# Mutations at the interface of a nanobody with Migration and invasion enhancer 1

The target is Migration and invasion enhancer 1 from Culex.

Target sequence: MEESAASSTQSHPVRVDIEYCTVCNSKPQCVELSRLIEERVPGAQVTCKTGRRGTFEVQINETLVHSKLGSMAFPDYEAVVENVQAAAAGKPVNKVKEQPITDCVIQ

Starting nanobody (VHH), numbered sequentially along the chain: EVQLVESGGGLVQPGRSLTLSCAASGFSWEEFPMGWYRQAPGKQRELVAAIFDEEEHYADSVKGRFTISRDNAKNSIYLQMNSLRPEDTALYYCAALDHSSNEKYWGQGTQVTVSS

A model of the two together, with the target as the first chain:
């Protein structure tokens, strides 16, 4: 699809790379996060790649902002979007908070 | 049905070692990412160590002192805690992550108290 817009306003380039675990049924998470990012930050380039078991590792412009291996959780999607918006505005990105702890306590 | 049962907590002197165990049951058999969390009075629960397949992760405050391990035949994980300090005093929880739902399952916790 071609853009017809003038070349006046320019956000900073943003690449989002998400490594996810193929066998862990994590692809739907990557697809949904990608859809949200692209909807909220048009022009951001989001790539979902298969990788190591147990991963859901989110990088924004090569800065790791979330690691499922290191946190045992998927990221808070809105926190990821906020970081992509910051990167598009030329601001630094920060570690993303995890999705809230769920109440699935079993003996 | 998922069950996580911690054991091995207790009162120990600074500089000593302690091994925590967590037996998991109720999984149909796929490995879950598992780990140890701790919560000291007045503090937020924090991840101490996590393991999945051959990947291990540790909080900075415990690197070099704590080792997580997994025995798939017993469906159990362990936390070897060496060179214990009073700051390690906390309620330690075993946790398991469901790959697809982002739900975590928790045990009831085992108390570790490090005091002279």
């Amino acid at each position: 699809m071609e853009e017809s817009a003038a070349s006046s306003t320019q956000s900073h380039p943003v690449r989002v790379d998400i490594e996810y675990c193929t066998v862990c049924n994590s692809k739907p998470q990557c697809v949904e996060l990608s859809r949200l990012i692209e909807e909220r930050v048009p022009g951001a380039q989001v790539t979902c790649k298969t990788g190591r078991r147990g991963t859901f590792e989110v990088q924004i412009n090569e800065t790791l902002v979330h690691s499922k291996l290191g946190s045992m959780a998927f990221p808070d999607y809105e926190a990821v979007v906020e970081n992509v918006q910051a990167a598009a505005a030329g601001k630094p990105v920060n570690k993303v908070k995890e999705q809230p702890i769920t109440d699935c306590v079993i003996q | 049905e998922v069950q996580l049962v911690e054991s091995g907590g207790g009162l120990v002197q600074p500089g000593r070692s302690l091994t925590l165990s967590c037996a998991a049951s109720g999984f149909s058999w796929e490995e879950f990412p598992m780990g140890w969390y701790r919560q000291a009075p007045g503090k937020q629960r924090e991840l101490v160590a996590a393991i999945f397949d051959e990947e291990e992760h540790y909080a900075d405050s415990v690197k070099g002192r704590f080792t997580i391990s997994r025995d798939n035949a017993k469906n159990s994980i362990y936390l070897q805690m060496n060179s214990l300090r009073p700051e390690d005093t906390a309620l330690y929880y075993c946790a398991a992550l469901d790959h697809s739902s982002n739900e975590k399952y928790w045990g009831q916790g085992t108390q570790v108290t490090v005091s002279s």

All structures and binding effects described here are model predictions rather than measurements, and experiments might show otherwise.

## The target's arginine pair and Met72

The first variant combines E55I and K104W. In the starting binder, Glu55 of CDR2 forms a salt bridge with target Arg52, and Lys104 of CDR3 hydrogen-bonds to the backbone of target Met72. Once these mutations are made, the binder is predicted to grip the target more loosely than the starting design, which remains the running best. The variant cannot be placed reliably on the target. Isoleucine cannot form a salt bridge and tryptophan is much bulkier than lysine, so either could be responsible.

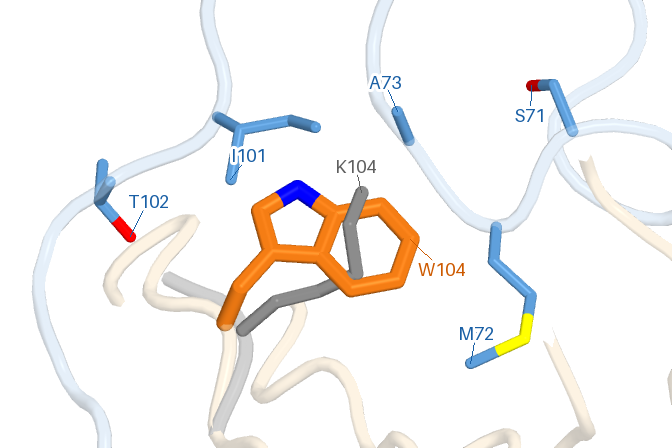
K104W near target Ser71, Met72, Ala73 and Ile101, with the variant laid onto the earlier pose (old side chain gray, new side chain orange, target residues blue). Each close-up shows one of several predicted models, with close polar atoms joined by dashes; the description keeps to bonds found in a majority of the models.

D53M replaces the CDR2 aspartate that forms a salt bridge with target Arg53. Following this mutation, the complex shows impaired binding in the prediction. The methionine's contacts are uncertain, but the loss of a negative charge opposite the arginine is the likely cause.

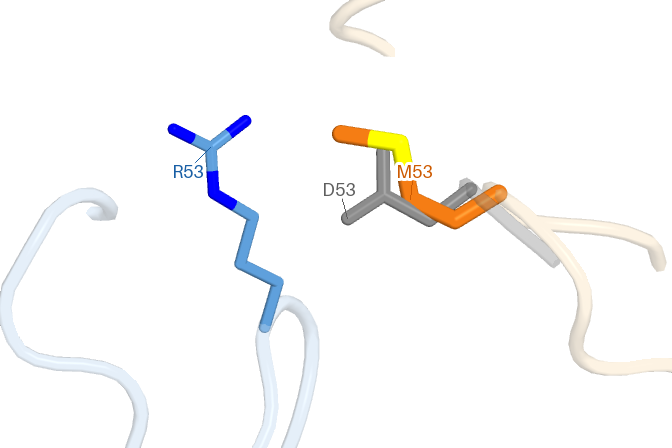
D53M beside target Arg53.

M34F and L97W enlarge two binder residues: Met34 of CDR1, which only grazes target Met72, and Leu97 of CDR3, which rests against target Lys68 and Met72. With both in place, the binder is expected to bind about as before, and the pair is not kept. No dependable pose shows whether both rings are tolerated or their effects cancel.

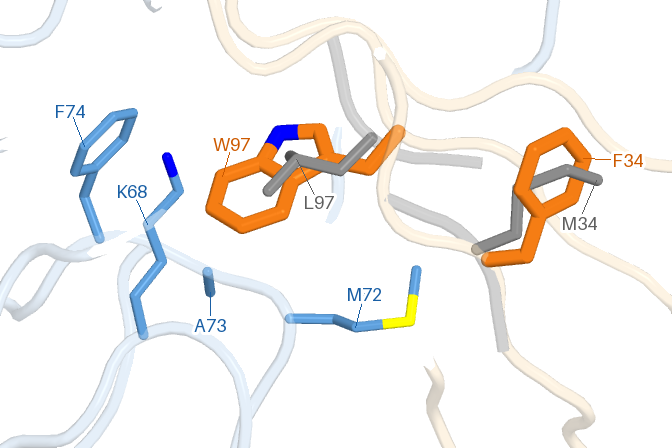
L97W and M34F with target Lys68, Met72, Ala73 and Phe74.

L97E puts a charge in place of the same leucine, next to target Lys68 and Met72. This variant is computed to bind less strongly than the running best. Its geometry is unresolved. Glutamate could in principle pair with the lysine, but removing water from a carboxylate beside a methionine probably costs more than that pairing returns.

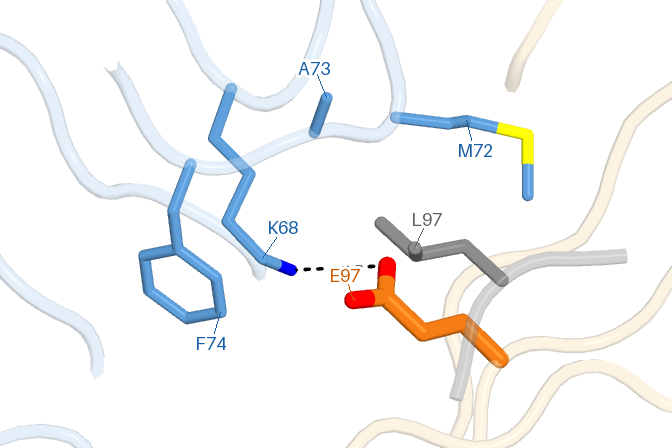
L97E with target Lys68, Met72, Ala73 and Phe74.

G35M adds a side chain where CDR1 lightly brushes target Met72, while H99V replaces the CDR3 histidine lying against target Cys24. In terms of predicted binding, the pair is a step backward from the running best. Crowding by the new methionine or the shorter reach of valine could explain this, though there is no trustworthy structure to check either idea against.

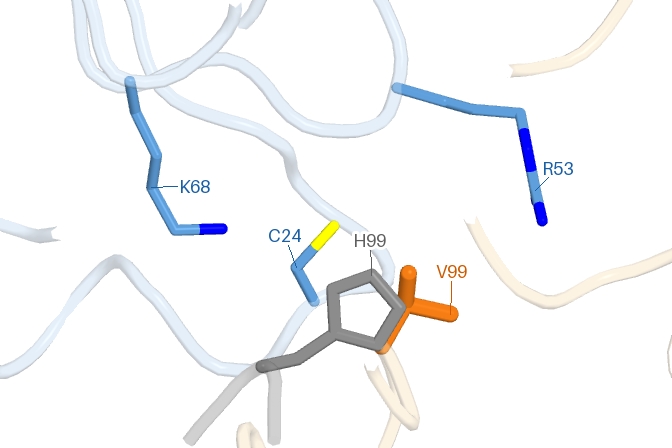
H99V with target Cys24, Arg53 and Lys68.

## Binder position 52 and CDR1

F52N removes the CDR2 ring that lies against target Arg53 and Gly54, and L97F introduces a ring where leucine meets target Lys68 and Met72. Once both are made, the binder is expected to hold the target more loosely than the running best does. The new contacts cannot be assigned. Asparagine offers less nonpolar surface than phenylalanine, but its effect is not separable from that of L97F.

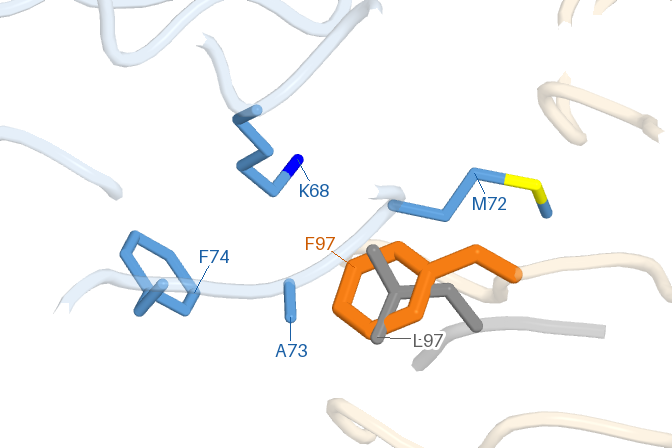
L97F with target Lys68, Met72, Ala73 and Phe74.

M34V shortens the CDR1 methionine, which has only marginal contact with target Met72. Following this mutation, modelled binding is impaired, and no clear pose emerges. So small a contact does not explain the loss. This position usually points into the nanobody core, so valine may support the loop less well.

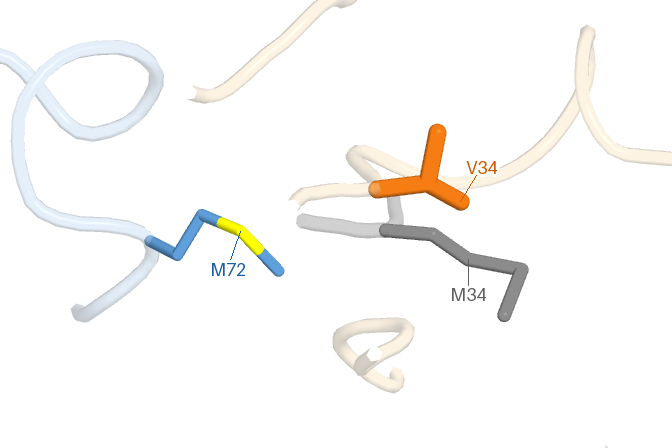
M34V near target Met72.

F52I exchanges the ring facing target Arg53 and Gly54 for an aliphatic side chain. The binder is now predicted to bind the target less readily. Its placement is uncertain, but since isoleucine is also nonpolar, hydrophobicity alone seems insufficient here.

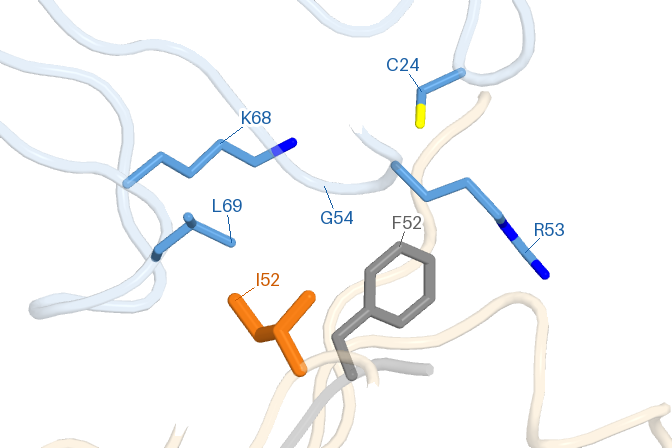
F52I with target Cys24, Arg53, Gly54, Lys68 and Leu69.

F52V and H99L together alter the binder's contact with target Arg53 and Gly54 and its contact with target Cys24. The variant is computed to bind about as strongly as the running best and is not retained. The pose shifts: binder Val52 now meets target Leu69, binder Leu99 takes over target Arg53 and Gly54, and binder Leu97 leaves target Lys68. The leucine may compensate by covering the surface that the phenylalanine vacates.

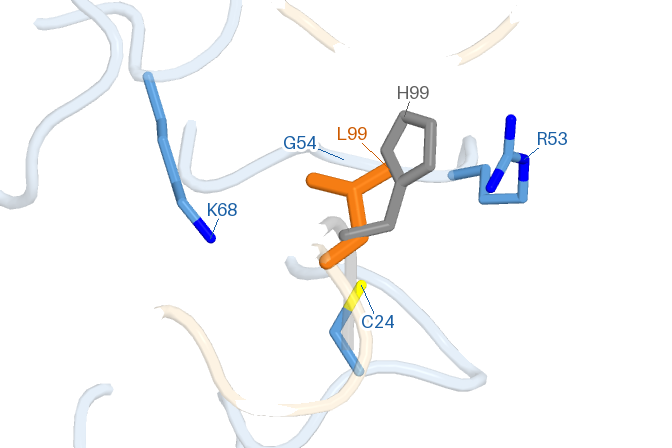
H99L with target Cys24, Arg53, Gly54 and Lys68, the old binder laid onto the new pose.

E31D in CDR1 and E103D in CDR3 shorten two glutamates that scarcely reach target Arg53 and Thr102, respectively. In predicted binding, the pair is neither a gain nor a loss, so the starting design stands. Binder Asp31 forms a salt bridge with target Arg53, while binder Asp103 has no lasting contact. The new bridge may add little because that arginine already has a partner in the starting binder's Asp53.

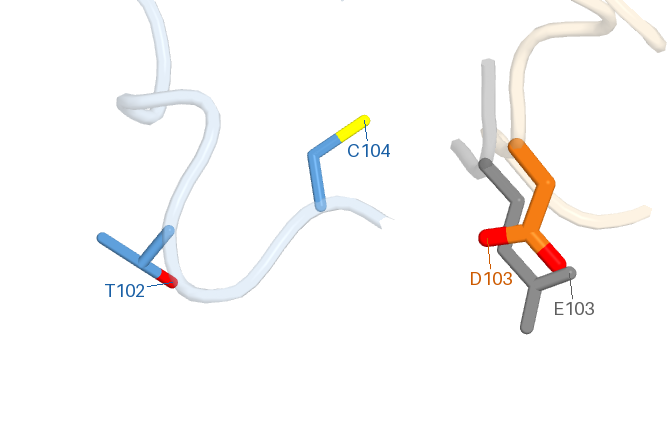
E103D near target Thr102 and Cys104.

## The target loop from Lys68 to Phe74

P33N replaces a CDR1 proline at the fringe of target Met72, and K104Y replaces the lysine bonded to that methionine's backbone. Once these mutations are made, the binder is predicted to grip the target more tightly, and this variant becomes the running best. Binder Asn33 hydrogen-bonds to the backbone of target Leu69 and lies against Met72. Binder Tyr104 preserves the bond to the target Met72 backbone and adds packing against target Ile101. Elsewhere, binder Tyr37 gains contact with target Met72, while binder Leu97 loses target Lys68. Tyrosine plausibly suits this site because it combines a hydrogen-bond donor with a broad nonpolar face, although the gain belongs to the pair.

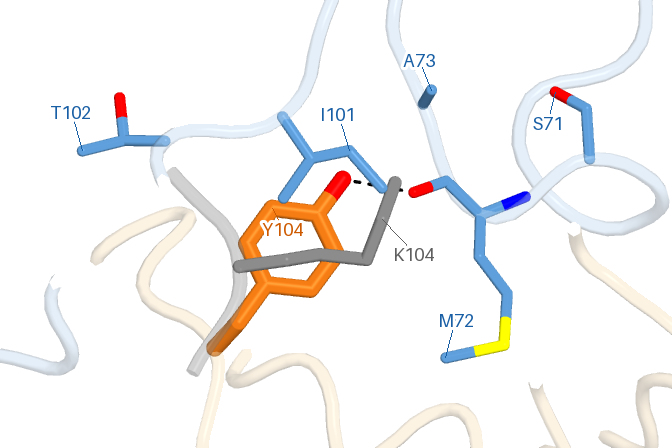
K104Y with target Ser71, Met72, Ala73, Ile101 and Thr102.

N33I replaces the new asparagine, with its contacts to target Leu69 and Met72, and H99D replaces a histidine that now touches target Cys24 and Gly54. Following these mutations, the complex shows impaired binding in the model. Yet binder Ile33 contacts target Gly54, Lys68, Leu69 and Met72. Binder Asp99 keeps the histidine's packing partners, bonds to the target Gly54 backbone and forms a salt bridge with target Lys68. These contacts do not account for the loss. Partial burial of the aspartate, or removal of the asparagine's hydrogen bond, may outweigh them.

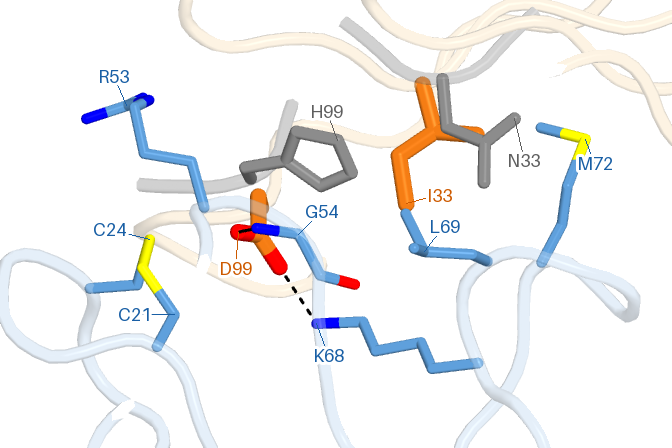
H99D and N33I with target Cys24, Gly54, Lys68, Leu69 and Met72 among the residues drawn.

A50L enlarges a CDR2 alanine that sits against target Met72, and E103L changes a CDR3 glutamate with no persistent target contact. The binder is now expected to bind far less readily than the running best, and it has no well-defined pose. A likely inference is that leucine at position 50 takes up space the methionine needs, though E103L may contribute.

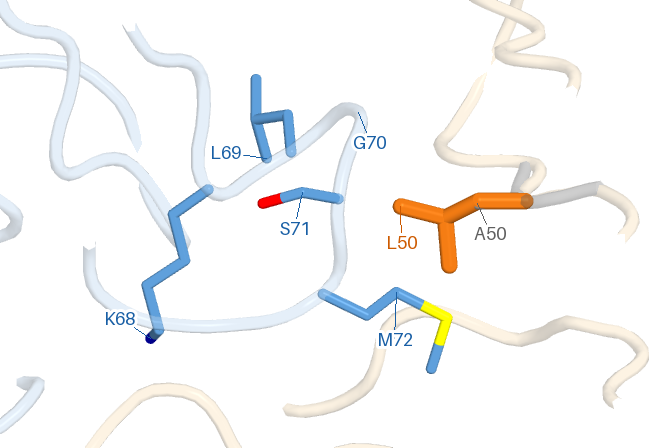
A50L beside target residues Lys68 to Met72, with the variant laid onto the earlier pose.

F52L changes the phenylalanine that, in the running best, contacts target Arg53 and Leu69. This variant is computed to bind more strongly and becomes the running best. Binder Leu52 keeps both contacts and adds target Gly54. Target Arg53 gains packing from binder Glu30 and recovers its salt bridge with binder Asp53. Binder Asn33 moves its hydrogen bond from the backbone of target Leu69 to that of Gly54, and binder Asn102 loses a bond to target Lys68.

Leucine may let the neighbouring loops settle around the arginine. It branches farther from the backbone than isoleucine or valine, which could explain why their variants bring no predicted gain, although those variants also lack Asn33 and Tyr104.

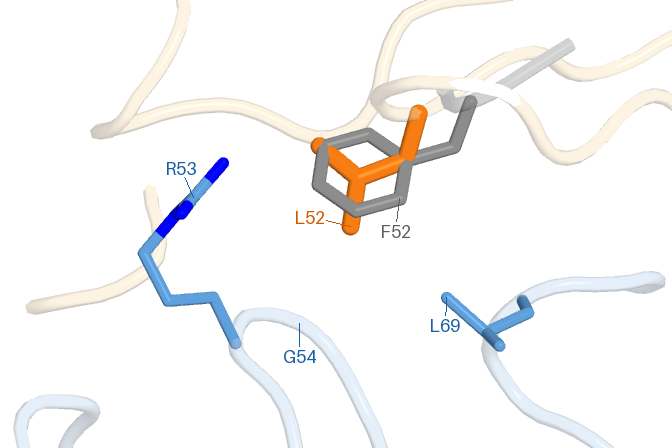
F52L with target Arg53, Gly54 and Leu69.

## The flanking contacts of CDR2 and CDR3

H57V replaces the CDR2 histidine lying over target Leu69 and Gly70, and Y104E replaces the tyrosine that engages target Ile101 and the Met72 backbone. In terms of predicted binding, this is a large step backward. No reliable structure is available, but both sites lose a ring, and charged glutamate neither donates a hydrogen bond nor complements an isoleucine. How the loss divides between the mutations is unknown.

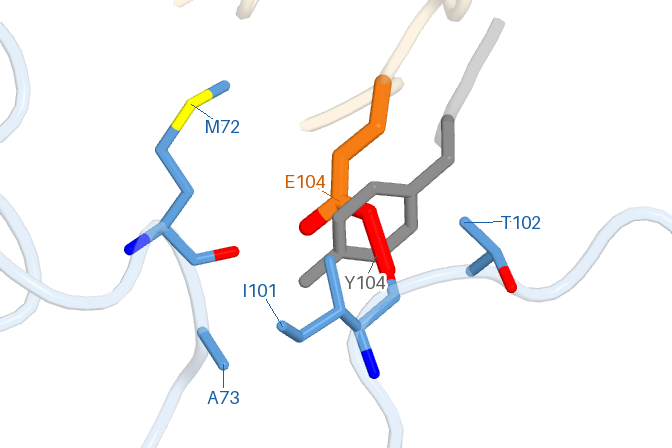
Y104E with target Met72, Ala73, Ile101 and Thr102.

H99L and N102H both fall in CDR3. Binder His99 touches target Cys24, Arg53 and Gly54 and shares a backbone-to-backbone hydrogen bond with target Asn25. Binder Asn102 bonds to the same asparagine's backbone and rests on target Phe74. Once both mutations are made, the binder is predicted to hold the target more tightly, and the pair is carried forward.

Binder Leu99 touches only target Cys24, while binder His102 retains both of its predecessor's contacts. Binder Glu30 no longer packs against target Arg53, and binder Asn33 and Leu52 lose their interactions with target Gly54. The contacts therefore do not explain the gain. Leucine may be easier to bury than histidine, or the new imidazole may fit the target's phenylalanine better.

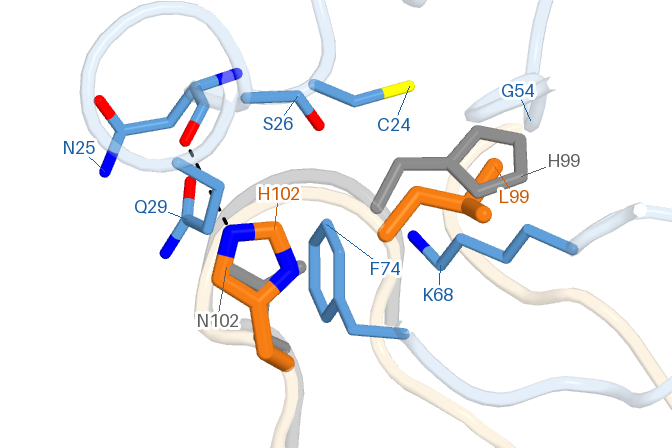
N102H and H99L with target Cys24, Asn25, Gly54 and Phe74 among the residues drawn.

E55R reverses the charge of the glutamate paired with target Arg52, and H57Y enlarges the ring over target Leu69 and Gly70. Following these mutations, computed binding is impaired relative to the running best. Binder Arg55 bonds to the backbone of target Arg53, and binder Tyr57 keeps the histidine's contacts. The charge reversal is the likelier cause, since it removes a salt bridge and puts a cation beside two arginines.

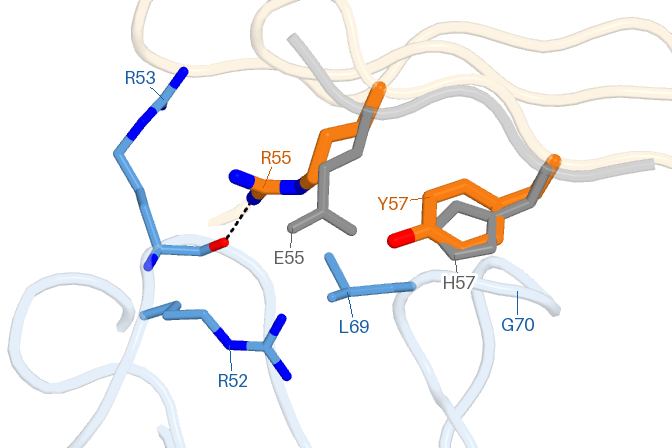
H57Y and E55R with target Arg52, Arg53, Leu69 and Gly70.

Y104M alone replaces the tyrosine that bonds to the target Met72 backbone and covers target Ile101. The variant is predicted to bind less strongly than the running best. Binder Met104 lies against target Met72 but makes neither of the tyrosine's interactions, which suggests that a flexible nonpolar chain cannot substitute for the ring and its hydroxyl.

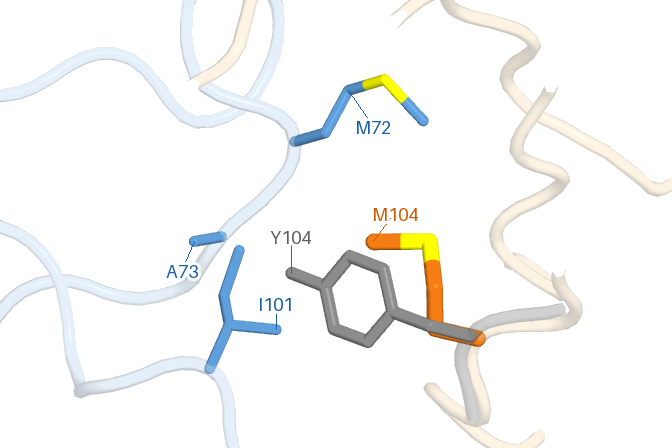
Y104M with target Met72, Ala73 and Ile101.

E56T changes a CDR2 glutamate that makes no stable target contact, and H57Y again replaces the histidine over target Leu69 and Gly70. In modelled binding, the pair is neither a gain nor a loss, and it is not kept. Binder Thr56 also finds no steady partner, while binder Tyr57 preserves the existing packing. Tyrosine thus appears tolerated, which supports E55R as the source of the earlier loss.

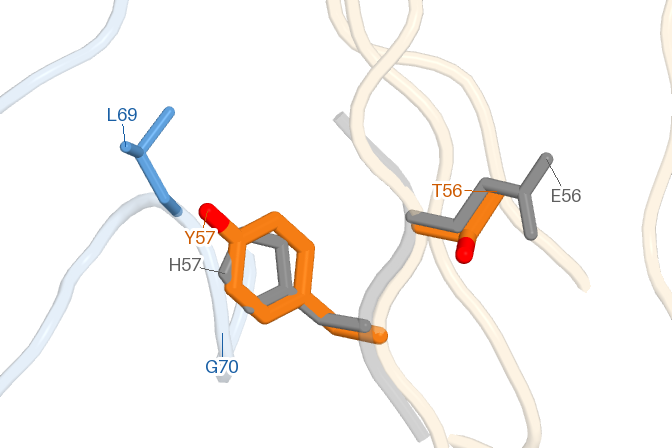
H57Y and E56T with target Leu69 and Gly70.

## The interface as a whole

The best design overall carries P33N, F52L, H99L, N102H and K104Y. It is predicted to bind far better than the starting nanobody, and its interface is modelled with moderate confidence.

Final sequence: EVQLVESGGGLVQPGRSLTLSCAASGFSWEEFNMGWYRQAPGKQRELVAAILDEEEHYADSVKGRFTISRDNAKNSIYLQMNSLRPEDTALYYCAALDLSSHEYYWGQGTQVTVSS

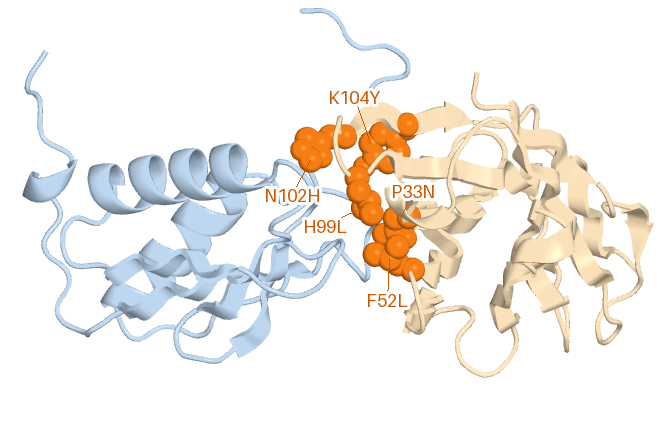
The final complex, with the target pale blue, the binder pale orange and the side chains that differ from the start as orange spheres.

The predictions favor a binder that surrounds target Met72, here with Asn33, Tyr37, Leu47, Ala50 and Leu97. At binder position 104 they favor tyrosine, which bonds to that methionine's backbone and joins framework Tyr37 and Trp106 against target Ile101. Opposite target Arg52 and Arg53 they favor acidic side chains at binder positions 55 and 53, with leucine at 52. A ring at binder position 57, histidine or apparently tyrosine, covers target Leu69 and Gly70. Binder Leu99 and His102 are favored as a pair against target Cys24, Asn25 and Phe74.

The predictions disfavor removing the acids that face the arginines, and placing glutamate at binder position 97, valine at 34, isoleucine at 52 or methionine at 104. Added bulk at positions 35 and 50 also looks unfavorable, although that evidence comes only from paired mutations. Extra salt bridges and contacts do not reliably improve predicted binding, which seems to depend more on how well each side chain's shape and polarity fit its site.